# Reading a nanobody interface with FliS

The target is the flagellar secretion chaperone FliS from Bacillota: MVQSGANAYMNNSVSTASPQELTLMLYNGAIKFANQGLVELDNKNIEKVNNNLMRVQDIISEFRITLNRDVPIAKEMDKLYEYMIWRLTEANMSKDKAMVEEVIEMLRELRDTWKEAMKLAKTGNKPASGE

The starting nanobody, numbered sequentially along its chain: QVQLVESGGGLVQAGGSLRLSCAASGFTFRRNFRWWYRQAPGKEREWVAAIFPSGKSTWYADSVKGRFTISRDNAKNTVYLQMNSLKPEDTAVYYCNVFYMTPDNGGDSYWGQGTQVTVSA

The two are predicted to dock like this:
């Protein structure tokens, strides 16, 4: 997909609503592809299962590549992303819906956490910011 | 001002059980991740278990999977680690960690002081 690269110039921390909104769109995209993977598991379409789960892994890999390694939570986030990628590989090998559902739930929690963080930043202040 | 206090450690025979608690104080925030780590004498700190903000998703190191269960009570800002079928290899200081995300691609992380778990043969 070309669109993700089109806004690559400094789309990290300084862009307008675009970088934070792009991150949210990527979480939603990963959840969409993982859900499509579940549908194709029910349809027994192995090639489409592969393709959809690999798209999820591609999004998570992008999160790892763009992760700012200097922030206090970088090691934890990277470890979590690594697990999710491995879990998806395991799910794809075993064709196990429960493993895909586990990753979907993790993605939803990450997305919802990001959304709440965006809301708190928009209210301006609060104690934790800037510490 | 943020503090995490672990409790519930102690001496137990192999095969026994312990339940660790980690209470947070000095703040309340909803969407935080809680992890447990441990460090045995002479070894590096290793990750043990994780629980997501809602409590629905959990994740374990291979060495403890099936024996340990992490859970949380968000009303009390407390996370628990139920440790069953304990082995001498589980002997360590256990630390809890909390972290959360911020929109500037950062985040904050806080650690407890640890609680000693000793498993005798």
């Amino acid at each position: 997909m070309v669109q993700s690269g089109a806004n690559a110039y400094m789309n990290n921390s300084v862009s307008t609503a675009s970088p934070q909104e792009l991150t949210l769109m990527l979480y939603n995209g990963a959840i969409k592809f993982a859900n499509q993977g579940l549908v194709e598991l029910d349809n027994k379409n192995i090639e489409k299962v592969n393709n959809n789960l690999m798209r999820v892994q591609d999004i998570i890999s992008e999160f790892r590549i763009t992760l700012n390694r200097d922030v206090p939570i970088a090691k934890e986030m990277d470890k979590l992303y690594e697990y999710m990628i491995w879990r998806l590989t395991e799910a794809n090998m075993s064709k196990d819906k429960a493993m895909v559902e586990e990753v979907i739930e993790m993605l939803r929690e990450l997305r919802d956490t990001w959304k709440e963080a965006m809301k708190l930043a928009k209210t301006g202040n609060k104690p934790a910011s800037g510490e | 001002q943020v503090q995490l206090v672990e409790s519930g450690g102690g001496l137990v025979q192999a095969g026994g059980s312990l339940r660790l608690s980690c209470a947070a104080s000095g703040f309340t925030f909803r969407r935080n991740f809680r992890w447990w780590y441990r460090q045995a004498p002479g070894k590096e700190r290793e990750w043990v278990a994780a629980i997501f903000p809602s409590g629905k998703s959990t994740w374990y190191a291979d060495s403890v999977k099936g024996r340990f269960t992490i859970s949380r009570d968000n009303a009390k800002n407390t996370v628990y680690l139920q440790m069953n079928s304990l082995k001498p290899e589980d002997t360590a200081v256990y630390y809890c960690n909390v972290f959360y995300m911020t929109p500037d691609n950062g985040g904050d992380s806080y650690w407890g002081q640890g609680t000693q778990v000793t498993v005798s043969a």

All structures and outcomes here are a model's predictions, not laboratory measurements.

## Loops against the FliS helices

Problem: Nanobody Lys56 in CDR2 rests against FliS Glu105, and Met101 in CDR3 against FliS Thr113 and Trp114. What does Lys56Arg/Met101Trp do?

Solution: The modelled interaction gets much weaker, so the starting sequence remains the working design. Arg56 forms a salt bridge with FliS Glu105, and the tryptophan additionally reaches FliS Ile73, Met77 and Leu110. These added contacts do not explain the loss.

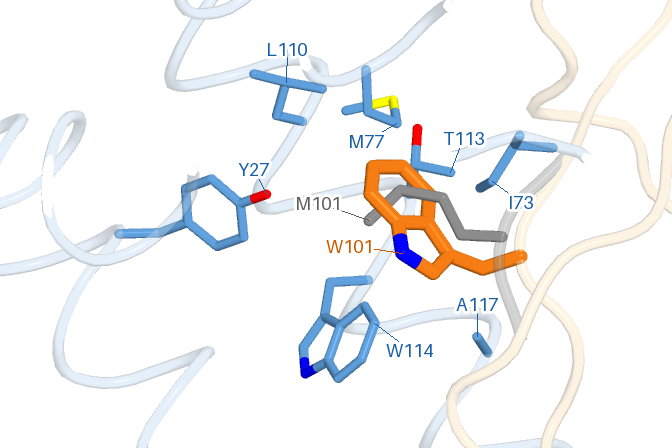
Met101Trp near FliS Ile73, Met77 and Trp114, with the old side chain gray, the new one orange and target residues blue. Dashes in these pictures mark polar contacts in a single prediction; the text counts only contacts that most of the models share.

Problem: In CDR2, Phe52 covers FliS Leu80, Met106 and Glu109, while Ser54 hydrogen-bonds to that glutamate through both backbone and side chain. How does Phe52Gln/Ser54Asn fare?

Solution: The mutant is far less likely to bind, by the model, and cannot be placed reliably on FliS. Replacing an aromatic ring with a polar amide over nonpolar residues is a plausible cause.

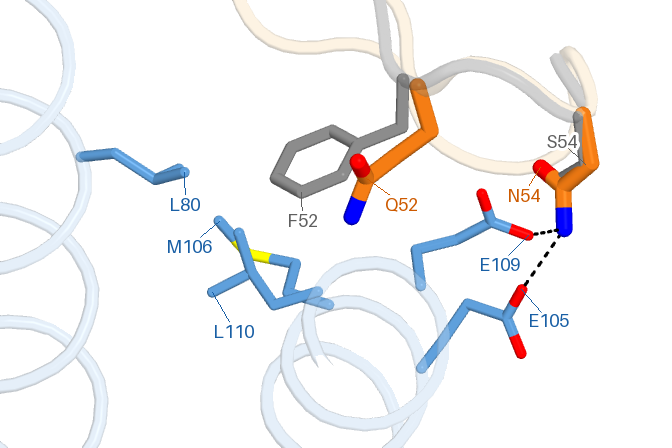
Phe52Gln/Ser54Asn with FliS Leu80, Met106 and Glu109.

Problem: Arg30 in CDR1 forms a salt bridge with FliS Glu116. Pro103 in CDR3 touches FliS Ala117 and Ala121, and its backbone hydrogen-bonds to FliS Gln20. What follows from Arg30Pro/Pro103Ile?

Solution: This pair is predicted to stabilize the complex, and the mutant becomes the working design. Ile103 loses the hydrogen bond but lies against FliS Gln20, Trp114, Ala117, Met118 and Ala121. FliS Glu116 touches the new proline and loses its salt bridges to nanobody positions 30 and 31, while nanobody Phe29 gains FliS Pro127. Broader nonpolar packing may outweigh the lost polar bonds, though either mutation could be responsible.

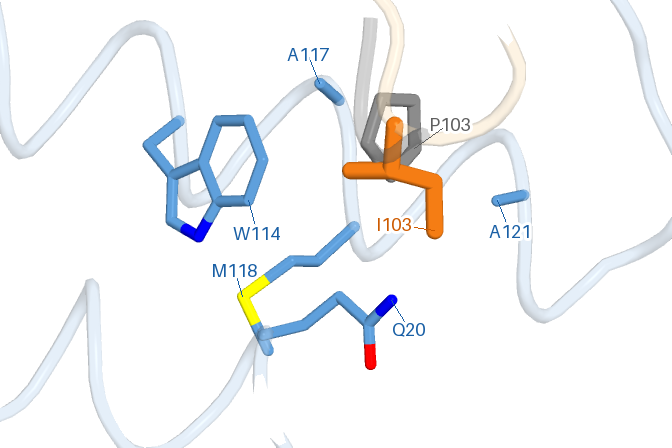
Pro103Ile with FliS Gln20, Trp114, Ala117, Met118 and Ala121.

Problem: In the new working design, Met101 contacts FliS Met77, Thr113 and Trp114, and nanobody Phe27 grazes FliS Ala128. What is the effect of Phe27Ile/Met101Asn?

Solution: Predicted binding falls sharply. Ile27 has no lasting contact, and Asn101 keeps only FliS Trp114. A short polar side chain probably suits this largely hydrophobic patch less well than flexible methionine.

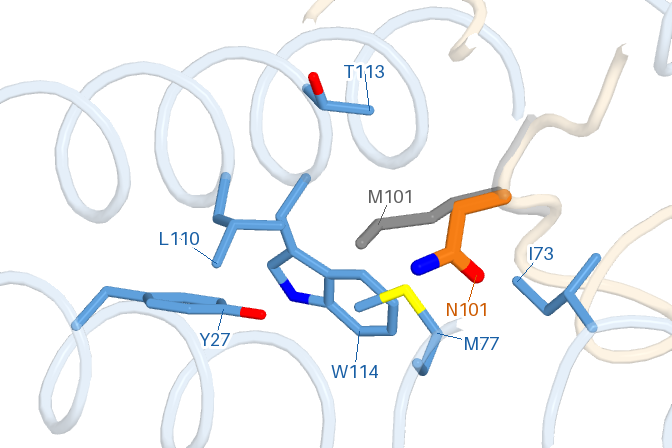
Met101Asn with FliS Met77, Thr113 and Trp114.

Problem: Nanobody Thr28 brushes FliS Ala128, and Ile103 in CDR3 occupies the patch around FliS Trp114. What happens with Thr28Ile/Ile103Pro?

Solution: The modelled interaction weakens. Ile28 stays peripheral, and nanobody Phe27 gains FliS Pro127. The restored proline recovers its hydrogen bond to FliS Gln20 but loses Trp114, suggesting that reaching this ring matters more than the bond.

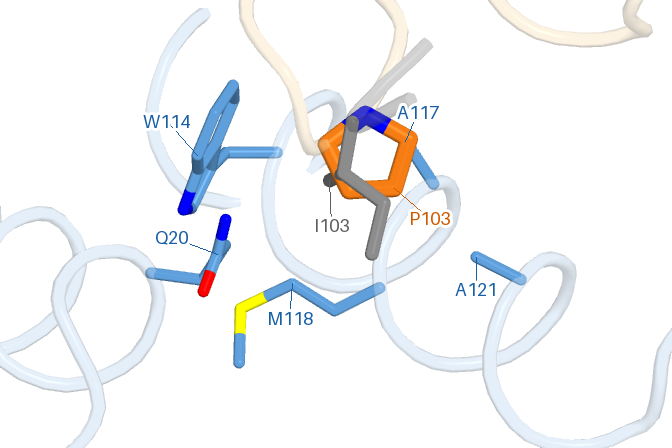
Ile103Pro with FliS Gln20, Trp114 and Met118.

## The rim beside the FliS loops

Problem: Nanobody Asn97 has no consistent target contact, and Phe27 only skims FliS Ala128. How does Phe27Leu/Asn97Arg compare?

Solution: It is predicted to destabilize the complex. Leu27 has no steady partner, while Arg97 gains a salt bridge to FliS Glu76 and a hydrogen bond to the FliS Pro72 backbone. However, nanobody Phe33, Trp35 and Met101 lose FliS Thr113, Lys79 and Met77, respectively. Accommodating arginine may disturb the existing packing.

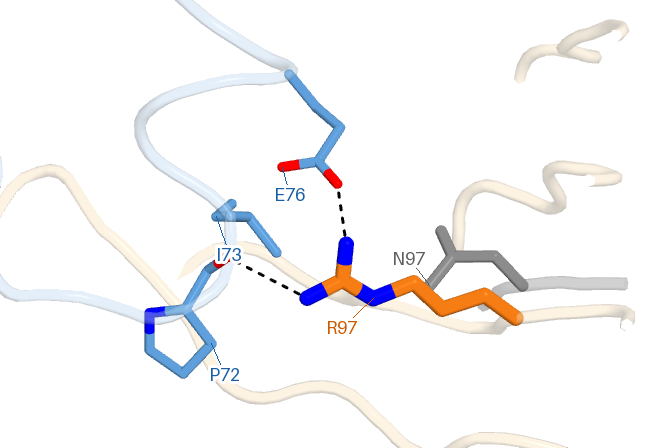
Asn97Arg with FliS Pro72, Ile73 and Glu76.

Problem: Nanobody Tyr100 leans on FliS Pro127. What if Phe27Leu, near FliS Ala128, comes instead as Phe27Leu/Tyr100Trp?

Solution: By the model, binding becomes much less likely. Leu27 again lacks a partner, Trp100 trades FliS Pro127 for a glancing contact with Ile73, and nanobody Phe33 loses FliS Thr113. The larger ring may not fit where tyrosine does, although every mutant replacing Phe27 also fares worse.

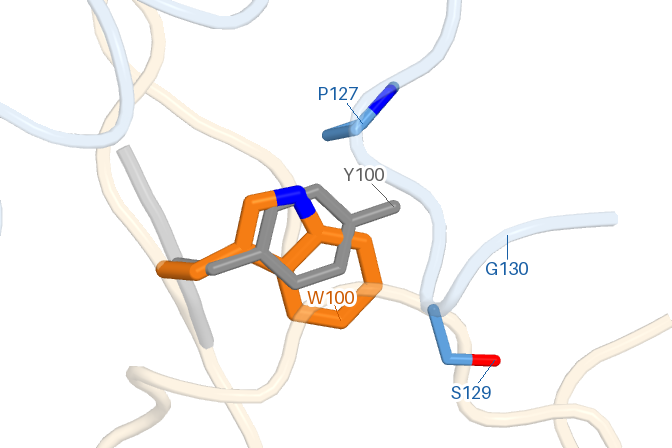
Tyr100Trp with FliS Pro127, Ser129 and Gly130.

## Along the FliS helix from Glu105 to Ala121

Problem: Nanobody Arg31 forms a salt bridge with FliS Glu109, hydrogen-bonds to that residue's backbone and to FliS Thr113, and lies along FliS Asp112, Thr113 and Glu116. Nanobody Lys56 touches FliS Glu105. What does Arg31Lys/Lys56Ala do?

Solution: The pair is predicted to destabilize the complex greatly. Lys31 keeps the packing but none of the polar bonds, and Ala56 scarcely reaches FliS. Positive charge alone may not substitute for arginine's branched hydrogen-bonding group, though shortening residue 56 could also contribute.

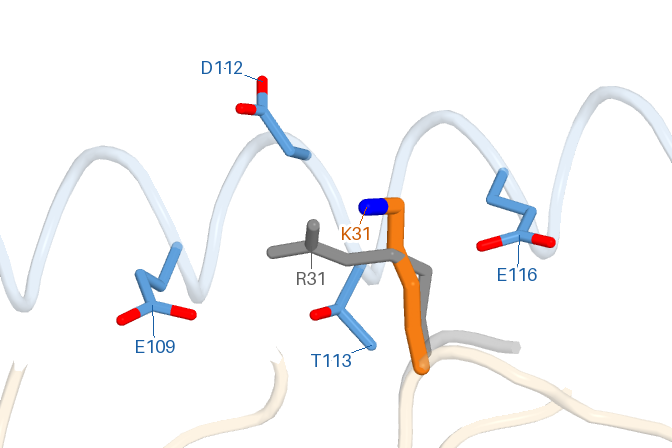
Arg31Lys with FliS Glu109, Asp112, Thr113 and Glu116.

Problem: Nanobody Phe33 sits on FliS Leu110 and Thr113, while Ser57 in CDR2 lightly touches FliS Glu105, Met106 and Glu109. What comes of Phe33Glu/Ser57Gln?

Solution: The modelled interaction is far weaker. The nanobody adopts a different pose, with both new residues merely brushing other parts of FliS. Glutamate is probably costly to bury on a nonpolar spot flanked by acidic residues.

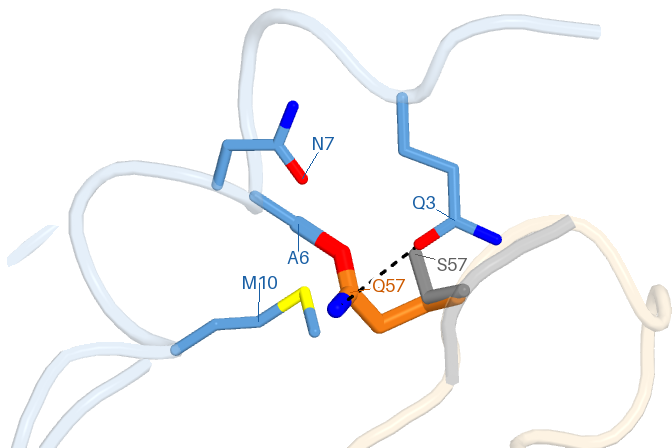
Ser57Gln near FliS Ala6, Asn7 and Met10, with the old binder laid onto the new pose.

Problem: Nanobody Ser54 hydrogen-bonds to FliS Glu109, and Ile103 in CDR3 spans the patch from FliS Trp114 to Ala121. How does Ser54Gly/Ile103Leu fare?

Solution: The model finds this mutant less likely to bind. Glycine keeps only the backbone bond, leucine loses FliS Ala121, and contacts elsewhere are both gained and lost. The missing hydroxyl, the altered branching or both may be responsible.

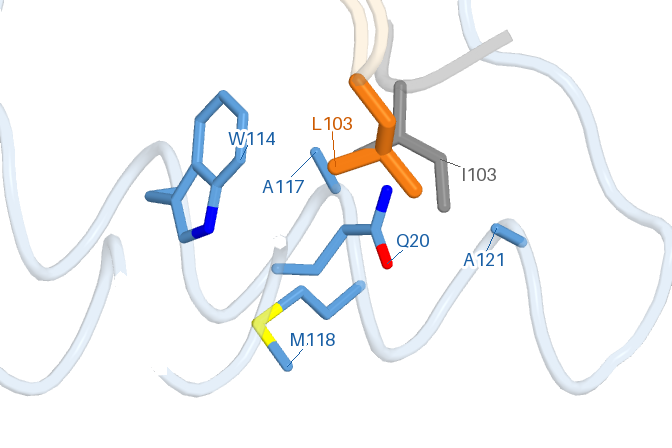
Ile103Leu with FliS Trp114, Met118 and Ala121.

Problem: Nanobody Gly55 just reaches FliS Glu109, while Ile103 in CDR3 lies against FliS Trp114 and its neighbours. What is the result of Gly55Phe/Ile103Arg?

Solution: Expected binding drops steeply, and no reliable arrangement of the complex emerges. With no contacts to inspect, a charge on a hydrophobic patch and a bulky replacement for glycine are only possible explanations.

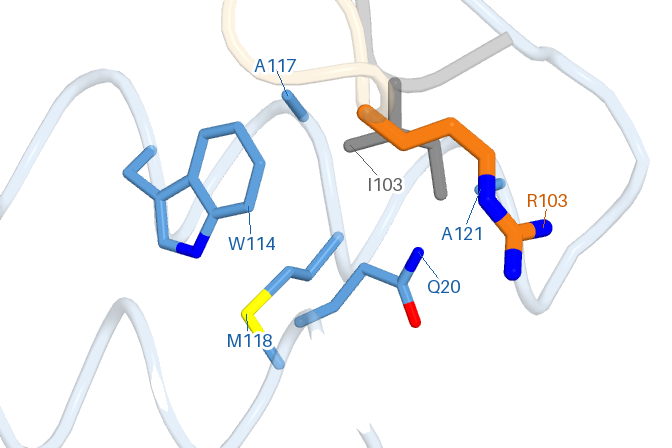
Ile103Arg with FliS Trp114, Ala117 and Met118.

Problem: Nanobody Gly106 grazes FliS Val71 and Ile73, and nanobody Ile103 covers the FliS Trp114 patch. What about Ile103Phe/Gly106Ile?

Solution: The complex is predicted to be much less stable. Phe103 retains only FliS Gln20 and Ala121, and nanobody Ile106 hardly engages, although Phe99 gains FliS Met77. The ring may be too bulky for the patch, or the loop may need glycine's flexibility.

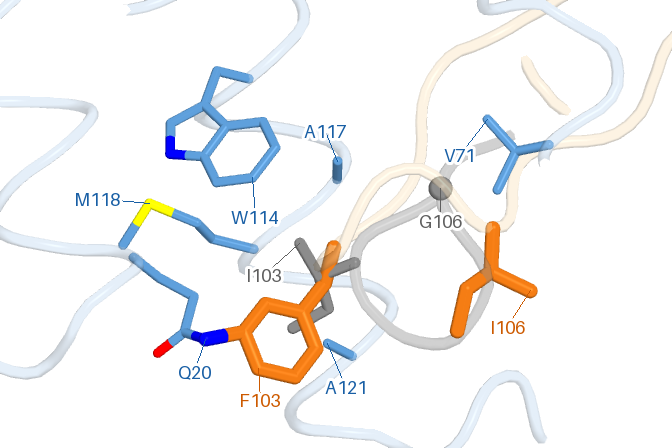
Ile103Phe/Gly106Ile with FliS Gln20, Val71, Trp114 and Ala121.

## The edges of CDR1 and CDR2

Problem: Nanobody Phe29 contacts FliS Leu120 and Pro127, and Ser57 in CDR2 skims FliS Glu105, Met106 and Glu109. What does Phe29Tyr/Ser57Ala do?

Solution: The modelled interaction gets stronger, and both mutations enter the working design. Tyr29 keeps the same partners, Ala57 remains marginal, and nanobody Trp59 gains FliS Met106. Alanine may let CDR2 settle closer, but the two mutations' contributions cannot be separated.

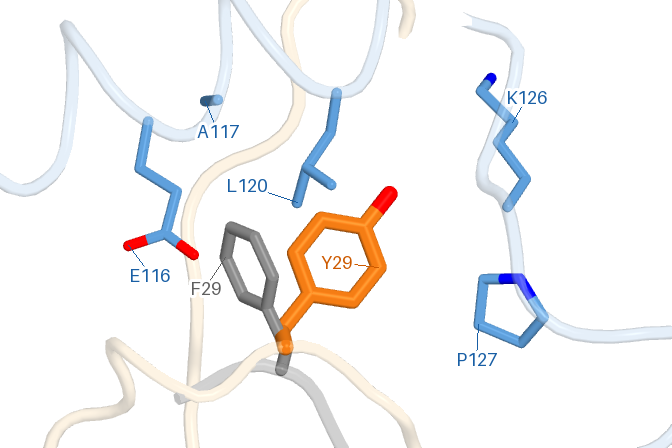
Phe29Tyr with FliS Leu120 and Pro127.

## CDR2 and CDR3 across the helical face

Problem: Nanobody Phe99 rests on FliS Ile73 and Glu76, whereas Asp104 in CDR3 has no regular partner. How does Phe99Trp/Asp104Gly compare?

Solution: Predicted stability is about the same, so neither mutation is kept. Trp99 additionally reaches FliS Met77 and Leu80, and the glycine stays unengaged. There seems to be room for a larger ring, without an evident benefit.

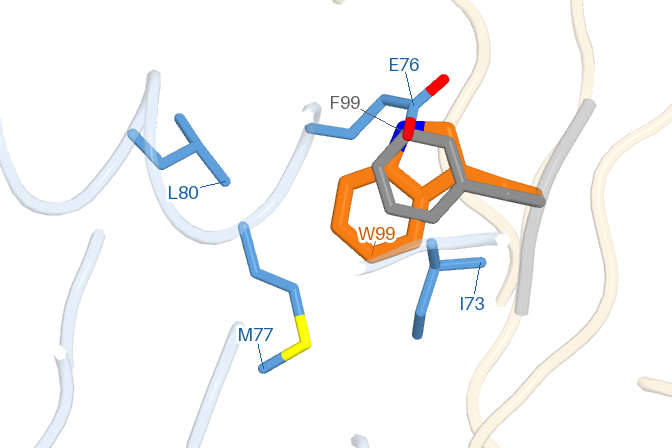
Phe99Trp with FliS Ile73, Glu76, Met77 and Leu80.

Problem: Nanobody Pro53 touches FliS Glu109, and Phe99 in CDR3 meets FliS Ile73 and Glu76. What follows from Pro53Ser/Phe99Leu?

Solution: The model makes binding far less likely. Leu99 keeps the same partners, and the Ser53 backbone hydrogen-bonds to FliS Glu109, so the contacts offer little explanation. Proline's rigidity or the aromatic surface may matter.

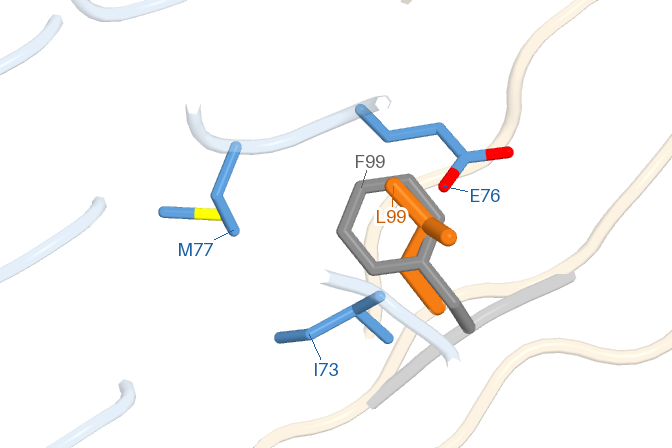
Phe99Leu with FliS Ile73, Glu76 and Met77.

Problem: CDR3 holds FliS Ile73 and Glu76 through its Phe99, and the FliS Trp114 patch through its Ile103. What happens with Phe99His/Ile103Val?

Solution: These mutations are predicted to destabilize the complex. Histidine loses FliS Glu76, valine loses FliS Trp114 and Ala121, and nanobody Trp35 loses FliS Lys79. The smaller side chains probably fill their sites less completely.

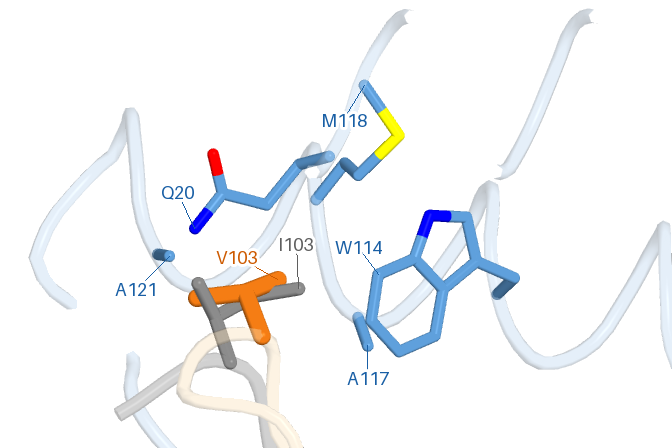
Ile103Val with FliS Trp114, Ala117 and Ala121.

Problem: Nanobody Gly26 makes no persistent contact, while Ser54 hydrogen-bonds to FliS Glu109. What is the effect of Gly26Ser/Ser54Asn?

Solution: The modelled interaction gets weaker. Ser26 remains unengaged, and Asn54 touches FliS Glu109, keeping the backbone bond but not the side-chain one. Nanobody Gly55 and Lys56 add backbone bonds to that glutamate, yet Met101 loses FliS Met77. As with Ser54Gly, losing the serine hydroxyl may be costly.

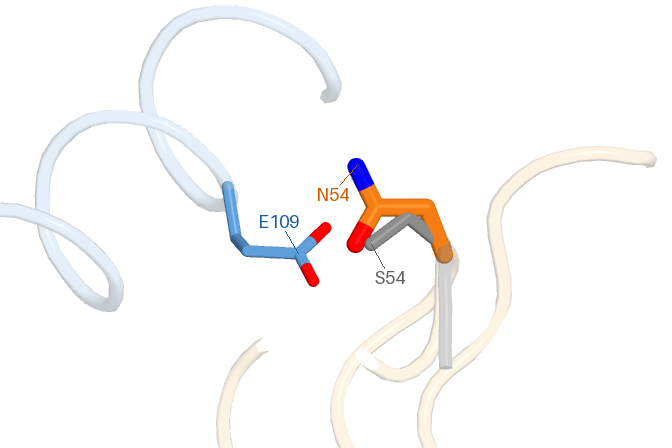
Ser54Asn with FliS Glu109.

Problem: In CDR3, Asp104 lacks a steady partner and Gly107 brushes FliS Pro72 and Ile73. How does Asp104Ile/Gly107Ser fare?

Solution: A large destabilization is predicted. The isoleucine meets FliS Ala121 and the serine meets FliS Ile73, but nanobody Trp35, Phe99 and Met101 lose FliS Lys79, Glu76 and Met77, respectively. The new contacts may come at the price of shifting the central packing.

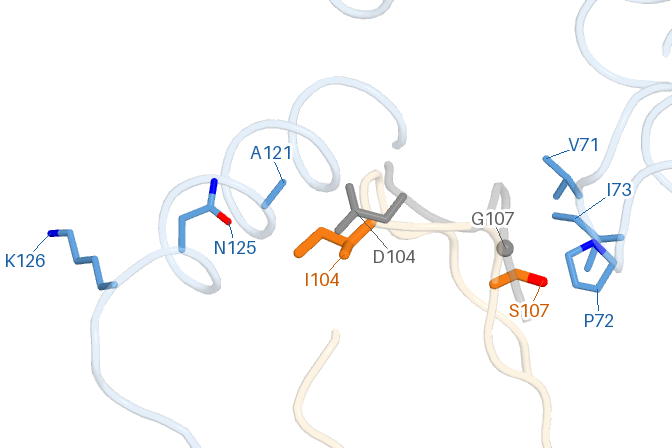
Asp104Ile/Gly107Ser with FliS Pro72, Ile73 and Ala121.

## The whole interface

The best design carries Phe29Tyr/Arg30Pro/Ser57Ala/Pro103Ile and, by the model, is far more likely to bind than the starting nanobody.

Its sequence: QVQLVESGGGLVQAGGSLRLSCAASGFTYPRNFRWWYRQAPGKEREWVAAIFPSGKATWYADSVKGRFTISRDNAKNTVYLQMNSLKPEDTAVYYCNVFYMTIDNGGDSYWGQGTQVTVSA

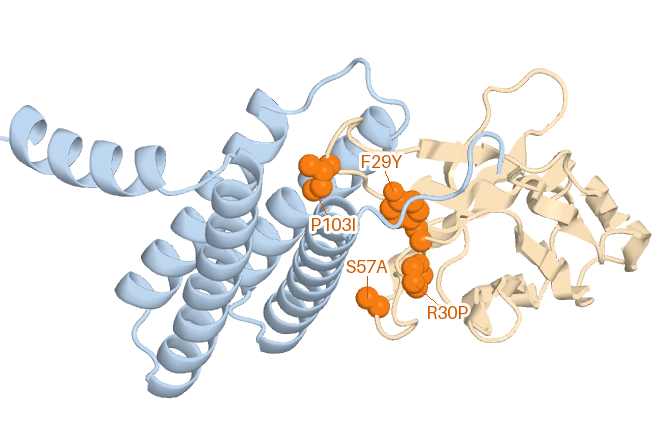
The final complex, with FliS pale blue, the nanobody pale orange and side chains that differ from the start as orange spheres.

The predictions favor a binder that covers the FliS helices with well-fitted nonpolar side chains, though paired mutations leave each position's role an inference. Nanobody Phe33, Trp35, Phe52, Trp59 and Phe99 supply an aromatic core, with tryptophan apparently tolerated at 99. Flexible Met101 suits the patch around FliS Met77 and Trp114, and isoleucine at nanobody position 103 best spans FliS Trp114, Ala117, Met118 and Ala121. Nanobody Arg31 and Ser54 provide polar bonds to FliS Glu109, while the binder's Tyr29, Pro30 and Ala57 are favored at the edges.

The predictions disfavor polar or charged replacements in the hydrophobic core, bulkier residues at nanobody positions 101 and 103, and mutants that replace loop glycines. Above all, they favor preserving the central packing over adding contacts around it.